Shaping a nanobody against L-rhamnose mutarotase

The target is L-rhamnose mutarotase from Clostridia: MERVAFRLKLRPGKKEEYKKMHDEIWPEMLAVLAEAKISNYTIWCSGDDLFGYYEVPDRNHSNRVLASSPVIARWNEVMANIYYPDIDPETGTVREMELMFKYNLTE

The starting nanobody, numbered sequentially, is: QVQLQESGGGLVQPGGSLRLSCAASGSVSSGAPMGWYRQAPGKQREPVAISYTAGVTDYAEPVKGRFTISRDNAQNKVYLQMNSLKPEDTAVYYCWLLQFILTPGSWGQGTQVTVSS

The two are predicted to dock like this:
Amino acid sequence: MERVAFRLKLRPGKKEEYKKMHDEIWPEMLAVLAEAKISNYTIWCSGDDLFGYYEVPDRNHSNRVLASSPVIARWNEVMANIYYPDIDPETGTVREMELMFKYNLTE
Amino acid sequence: QVQLQESGGGLVQPGGSLRLSCAASGSVSSGAPMGWYRQAPGKQREPVAISYTAGVTDYAEPVKGRFTISRDNAQNKVYLQMNSLKPEDTAVYYCWLLQFILTPGSWGQGTQVTVSS
């Protein structure tokens, strides 16, 4: 199981709109996340900073599903003015955070 | 599965102009965020201009008013018009694309821009 923590930024004044988009998330977005086998996905907010965490058994599979999805393309379009990725200039990917502690992750 | 090819770099005098072009091929989602980063010798790669969907763009402060990003979604191309070039704009310019926040970003091979008298 791969565990991923990442960072995003809200555009100024967009927190409530961001929350609404996720509270009313499209059923087809949930279907894409399920096809990608993403689980335990949470997004947290402090000020304009967003922090996400998810679990996935195979990141190569999830990357292929997500990158080729027309649903994701439509989601990107709606979300463009709400947040922007906090891109790591070395990798070109949203900034991922290093795991510093884990406790009791398996049953 | 996405390949990015830059072109249009070169040597130009201060105050001159260049137009960079990037063509994306492979499994490219229409309207994926695309843009330009640059890396000067001895420095980290830094954002220059990013075109998101829905007409949303971001520019780095040093290039505002001088550089303009534009897109041709039908051809999966992004362009950077660079005007009033300065020696500090000298760098390798890289095309960048991100299909989704949970996927890897893609880089082109880079094109050299040199601003020198």

All structures and mutation effects here come from computer predictions, not from measurements.

What happens with S29N and G105Q in the nanobody? S29 in CDR1 hydrogen-bonds to the backbone of target A67, and the G105 backbone in CDR3 bonds to target T93.

Prediction: Affinity falls relative to the parent sequence, the best design so far. N29 keeps its bond, but Q105 only grazes the target's T91–T93 loop, and binder I101 loses target L8 and Y83. A long side chain at 105 may unsettle CDR3, though either mutation could be responsible.

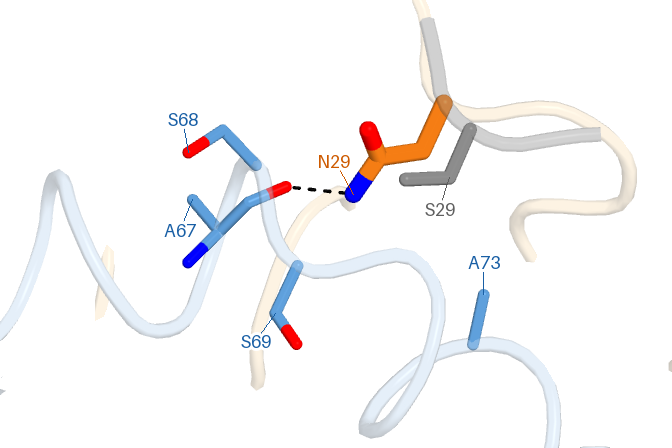
S29N near target A67, S69 and A73, with the old side chain gray, the new one orange and target residues blue. Only one of the repeated predictions is pictured each time, with dashes for its possible hydrogen bonds; the description keeps to bonds found in a majority of the models.

How do T103V and G105V fare in CDR3? T103 rests against target L66, while G105 makes its backbone bond to target T93.

Prediction: The pair is predicted to impair binding. V103 adds target A67, and V105 meets target I87 and bonds to G92, but binder W96 loses its hold on G92. Valine at 105 may be competing with the tryptophan.

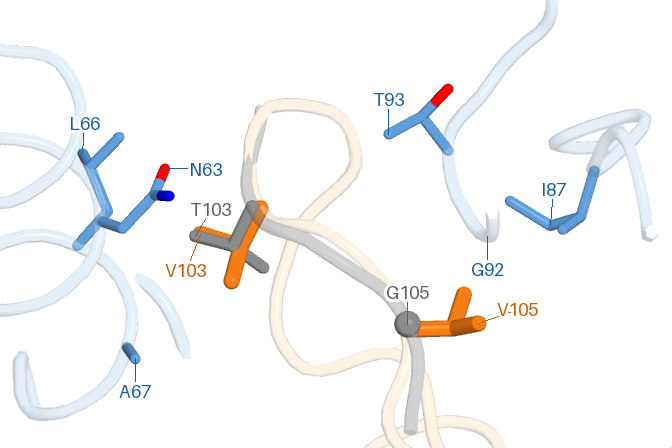
T103V and G105V with target L66, A67, I87, G92 and T93.

What does T103E do alone? It puts a negative charge where threonine touches target L66.

Prediction: Affinity drops. E103 contacts target N63 instead, and binder W96 and L98 lose packing against target G92 and P85. A carboxylate is probably a poor neighbor for the leucine.

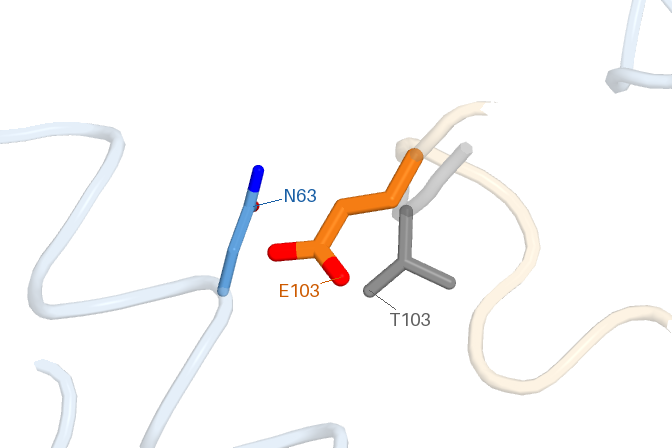
T103E beside target N63, with the old binder laid onto the new pose.

Does Y52F, which removes a hydroxyl in CDR2, matter? The tyrosine lies against target Y84 and P85.

Prediction: Affinity is about the same, and the parent sequence stays. F52 retains target P85 but not Y84, suggesting that the hydroxyl and the Y84 contact contribute little.

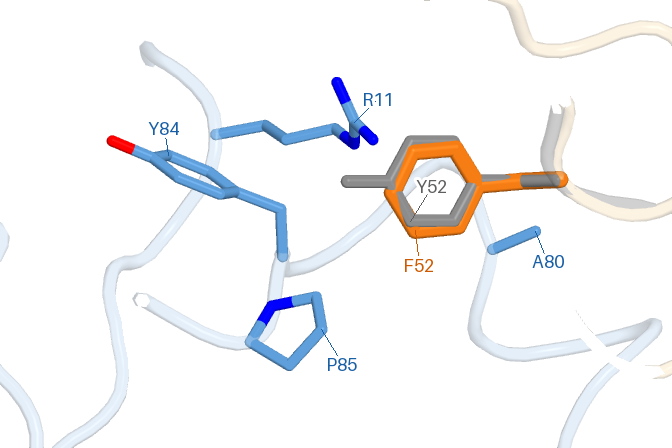
Y52F near target A80, Y84 and P85.

What about G55R with I101P? G55 in CDR2 has no steady target contact, whereas I101 in CDR3 nestles among target L8, Y83 and V94.

Prediction: Affinity falls sharply. R55 finds no steady partner, and P101 gives up the hydrophobic packing, making only a backbone bond to target V94. Proline's short, constrained ring likely fills this pocket poorly, although the arginine may share the blame.

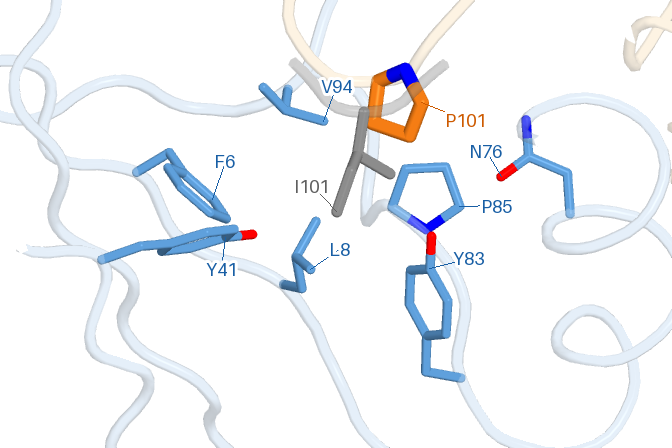
I101P among target L8, Y83 and V94.

How does I101V compare? It trims one carbon from the isoleucine that touches target L8, Y83 and V94.

Prediction: Affinity rises, and this candidate becomes the parent sequence. V101 keeps the same partners, so the contacts do not explain the gain. A smaller branched side chain may simply fit with less strain.

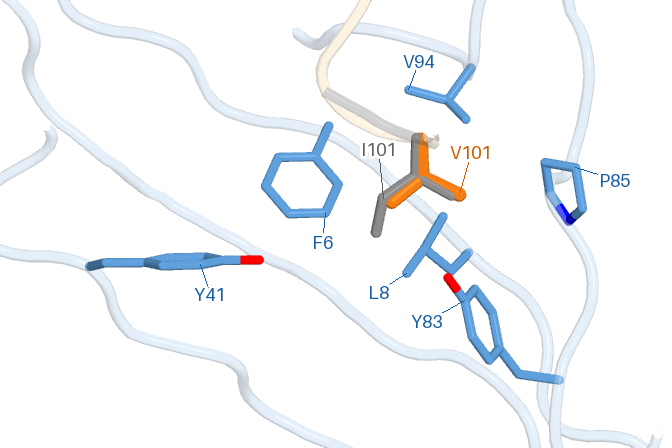
I101V with target L8, Y83 and V94.

What follows from W96I, at the base of CDR3? The tryptophan covers target I87 and G92 and hydrogen-bonds to the G92 backbone.

Prediction: This mutation is predicted to impair binding severely. I96 touches only target I87, and the backbone bonds from binder Q99 and G105 to target N76 and T93 disappear. Isoleucine has neither a broad ring nor a side-chain donor, which together probably anchor CDR3.

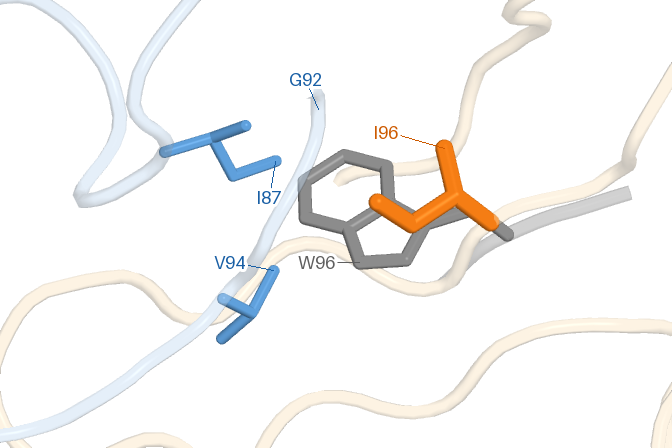
W96I beside target I87, G92 and V94.

What do S29I and F100L do together? S29 now only brushes target A67, S69 and A73, while F100 in CDR3 sits against target L66 and I72.

Prediction: There is a large fall in predicted affinity. I29 contacts target A67. L100 keeps target L66 and adds N63 and A67 but loses I72, and binder Q99 loses its bond to target N76. An aromatic ring may be needed to reach I72, though F100L is not tested alone.

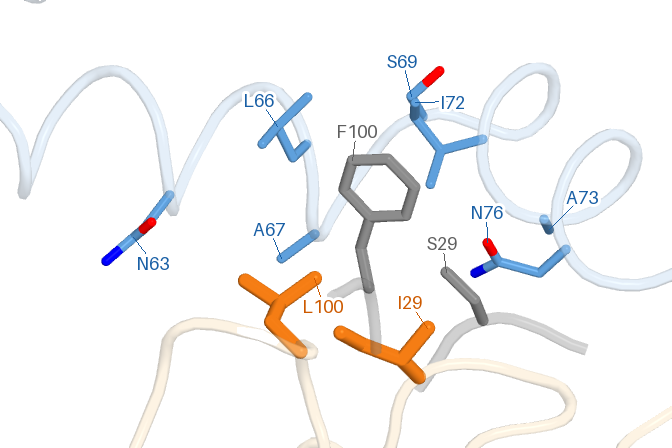
F100L and S29I with target N63, L66, A67 and I72.

How does V56Q change things? This CDR2 valine leans on target A80 and N81.

Prediction: Affinity declines. Q56 leaves both residues for target R11. A compact nonpolar side chain seems to suit this end of the target helix better than a long, flexible amide.

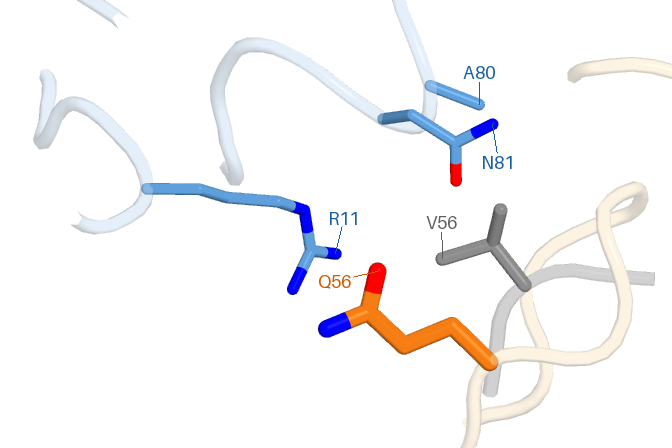
V56Q near target R11, A80 and N81.

Does S30N in CDR1 make a difference? The serine makes only glancing contact with target A73.

Prediction: Affinity is essentially unchanged, so the mutation is not kept. N30 is just as loosely engaged, as expected at the rim of an interface.

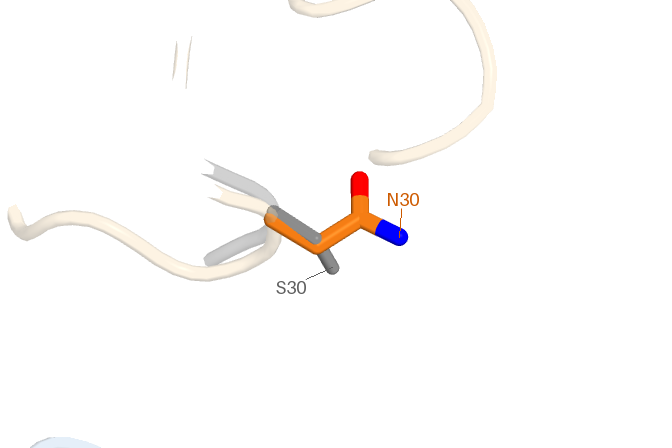
S30N, with no target residue close enough to be drawn.

What comes of D58E with T103H? D58 in CDR2 forms a salt bridge with target R11, and T103 touches target L66.

Prediction: Affinity drops steeply. E58 preserves the salt bridge. H103 bonds to the backbone of target N63 and touches A67, but both it and binder L102 lose target L66. A bulky ring may pry CDR3 from this helix, though the longer acid could also contribute.

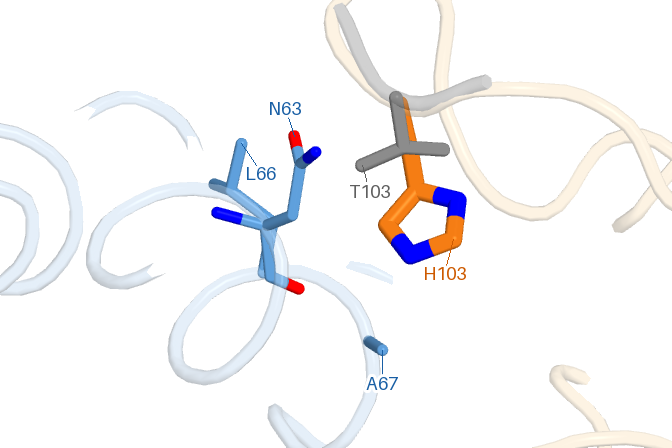
T103H beside target N63, L66 and A67.

How do L102F and G105S fare? L102 in CDR3 occupies a pocket lined by target F6, Y41, Y54 and L66, and G105 bonds to target T93.

Prediction: Together they are predicted to impair binding greatly. F102 adds target I38 and S105 bonds to target G92, yet binder W96 loses G92 and V101 loses target V94. The ring may overfill the pocket, or serine may displace the tryptophan, as valine seemed to.

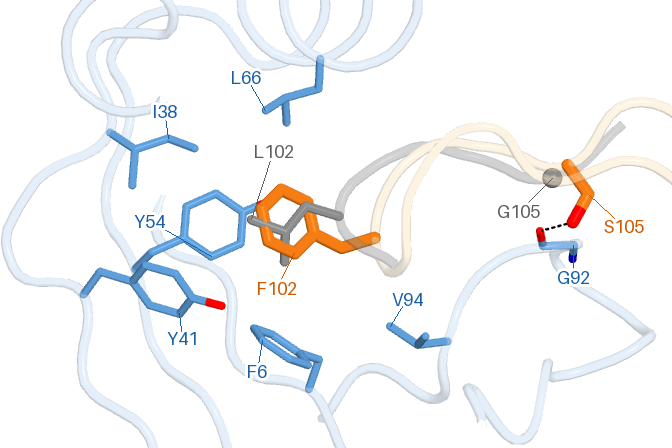
L102F and G105S with target F6, I38, Y41, Y54, L66 and G92.

What happens when T53S and Q99N shorten two polar side chains? T53 in CDR2 touches target E77 and bonds to the backbone of N76 and E77. Q99 in CDR3 touches target A67 and bonds through its own backbone to N76.

Prediction: The pair is predicted to improve binding, and both mutations join the parent sequence. S53 still touches target E77 but loses the hydrogen bonds, while N99 keeps glutamine's contacts. These contacts do not account for the gain, and neither mutation can be credited alone.

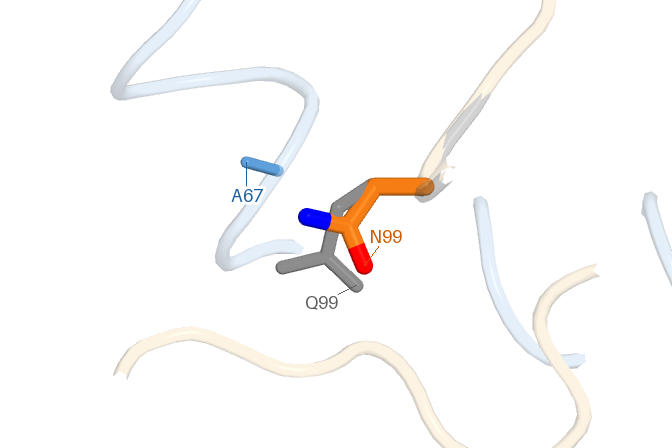
Q99N beside target A67.

What about Y52Q and W96Y? In this parent sequence, Y52 rests on target Y84, and W96 covers target I87 and G92 while bonding to G92.

Prediction: Affinity goes down. Q52 hydrogen-bonds to target R11 and the backbone of A80 and Y83, and touches P85. Y96 keeps target I87 and the G92 bond but loses the G92 packing. The new polar bonds apparently cannot make up for reduced aromatic surface.

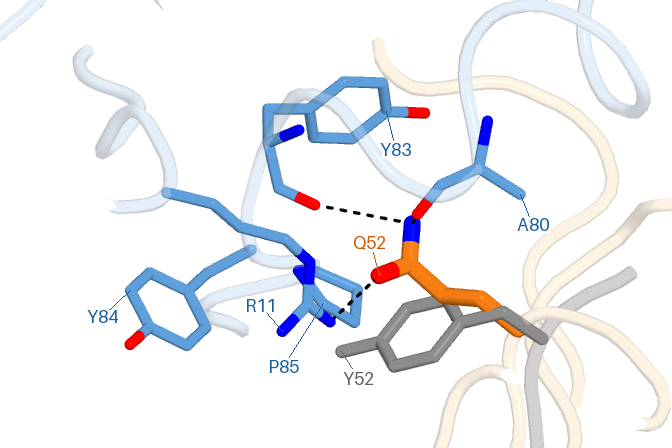
Y52Q among target R11, A80, Y83, Y84 and P85.

How do P33Y and G55D compare with the parent sequence? P33 in CDR1 only skims target N76, and G55 has no steady partner.

Prediction: Affinity rises, and both mutations are carried forward. Y33 lies against target N76 and P85, binder G31 gains a backbone bond to N76, and binder Y52 and V101 also reach P85. The ring plausibly fills a gap, but an indirect effect of D55, which has no steady contact, cannot be excluded.

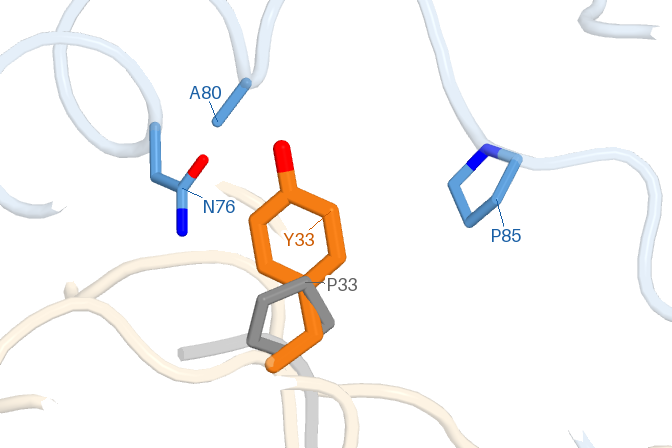
P33Y with target N76, A80 and P85.

What do Y52L and D58E do in CDR2? Y52 contacts target Y84 and P85, and D58 pairs with target R11.

Prediction: Binding is predicted to weaken. E58 keeps the salt bridge and L52 keeps target P85, but binder V101 loses P85. Since phenylalanine also lost target Y84 without penalty, the missing ring or the longer acid is the likelier cause.

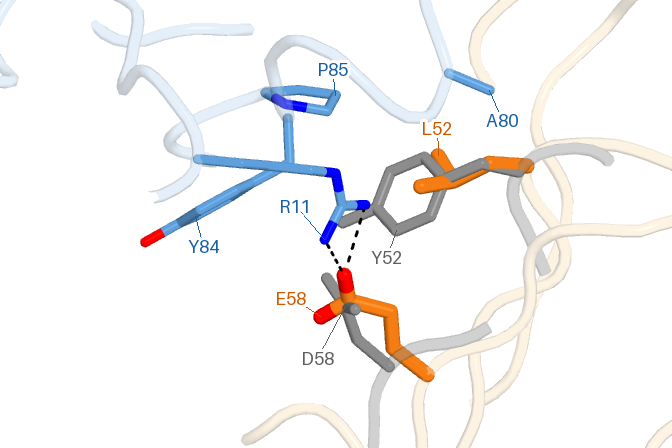
Y52L and D58E with target R11, Y84 and P85.

Does F100Y matter? It adds a hydroxyl to the ring that meets target L66 and I72.

Prediction: Affinity holds about level, and the parent sequence retains phenylalanine. Y100 keeps both contacts, suggesting that the ring does the work and the hydroxyl is merely accommodated.

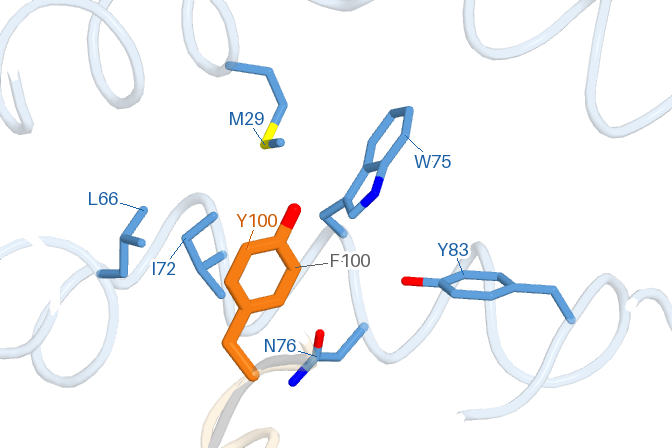
F100Y among target L66, I72, W75 and N76.

What is the effect of P104R? This CDR3 proline sits against target N63.

Prediction: Affinity hardly moves, and the proline stays. R104 hydrogen-bonds to target N60 and, through its backbone, to N63, while binder L102 loses target L66. The gains and the loss may cancel.

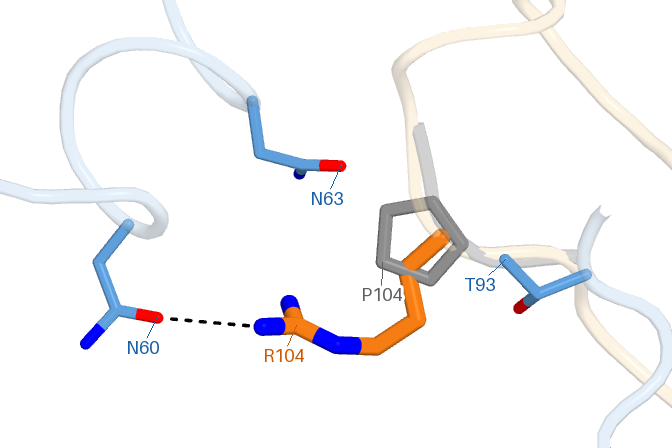
P104R near target N60, N63 and T93.

How do S30P and Y52I fare? S30 grazes target A73, and Y52 lies against target Y84 and P85.

Prediction: Affinity falls. P30 remains peripheral, while I52 trades both partners for target A80, and binder V56 loses target N81. This again suggests that position 52 prefers a ring, though proline could also distort CDR1.

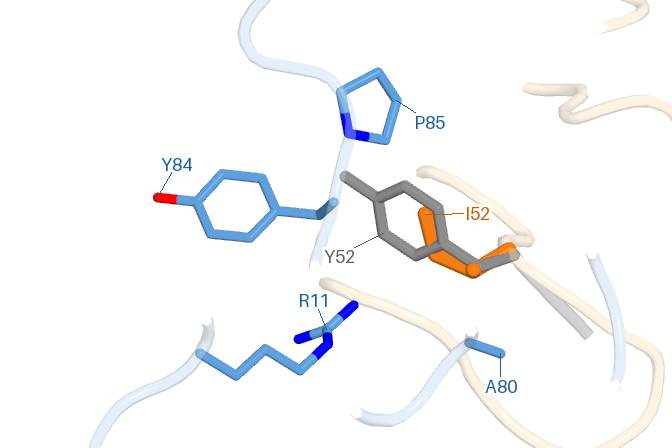
Y52I near target A80, Y84 and P85.

The best design overall carries P33Y, T53S, G55D, Q99N and I101V. It is predicted to bind far better than the starting nanobody, with a confidently modelled interface.

Its sequence is: QVQLQESGGGLVQPGGSLRLSCAASGSVSSGAYMGWYRQAPGKQREPVAISYSADVTDYAEPVKGRFTISRDNAQNKVYLQMNSLKPEDTAVYYCWLLNFVLTPGSWGQGTQVTVSS

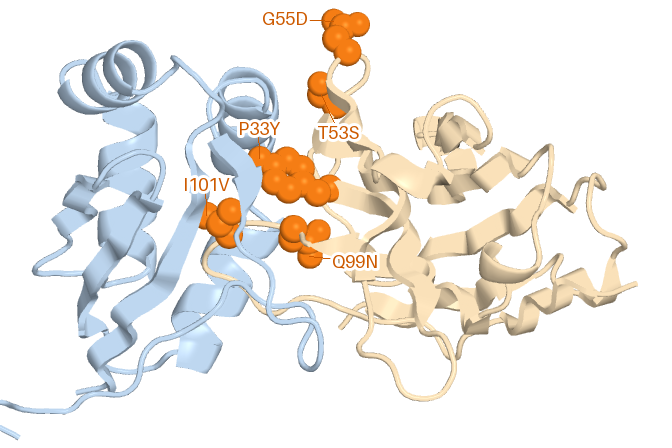
The final complex, with the target pale blue, the binder pale orange and the side chains that differ from the start as orange spheres.

For this target, the predictions favor a hydrophobic CDR3 of closely matched size. Tryptophan at 96 covers target I87 and bonds to G92, and phenylalanine or tyrosine at 100 meets target L66 and I72. Valine at 101 suits the pocket of target L8, Y83 and V94, while leucine at 102 sits among target F6, Y41, Y54 and L66. Backbone bonds from binder 31 and 99 to target N76, and from 105 to target T93, border this core.

Outside CDR3, the predictions favor aromatic rings at 33 and 52 around target P85, valine at 56 against target A80 and N81, and aspartate at 58 facing target R11. Asparagine at 30 and arginine at 104 are tolerated without benefit.

The clearest things to avoid are isoleucine at 96, glutamate at 103 and glutamine at 56. Paired mutations also caution against proline at 101, losing the ring at 52 or 100, enlarging 102 or 103, and any side chain at 105. Extra hydrogen bonds are not expected to help when they come at the cost of hydrophobic packing.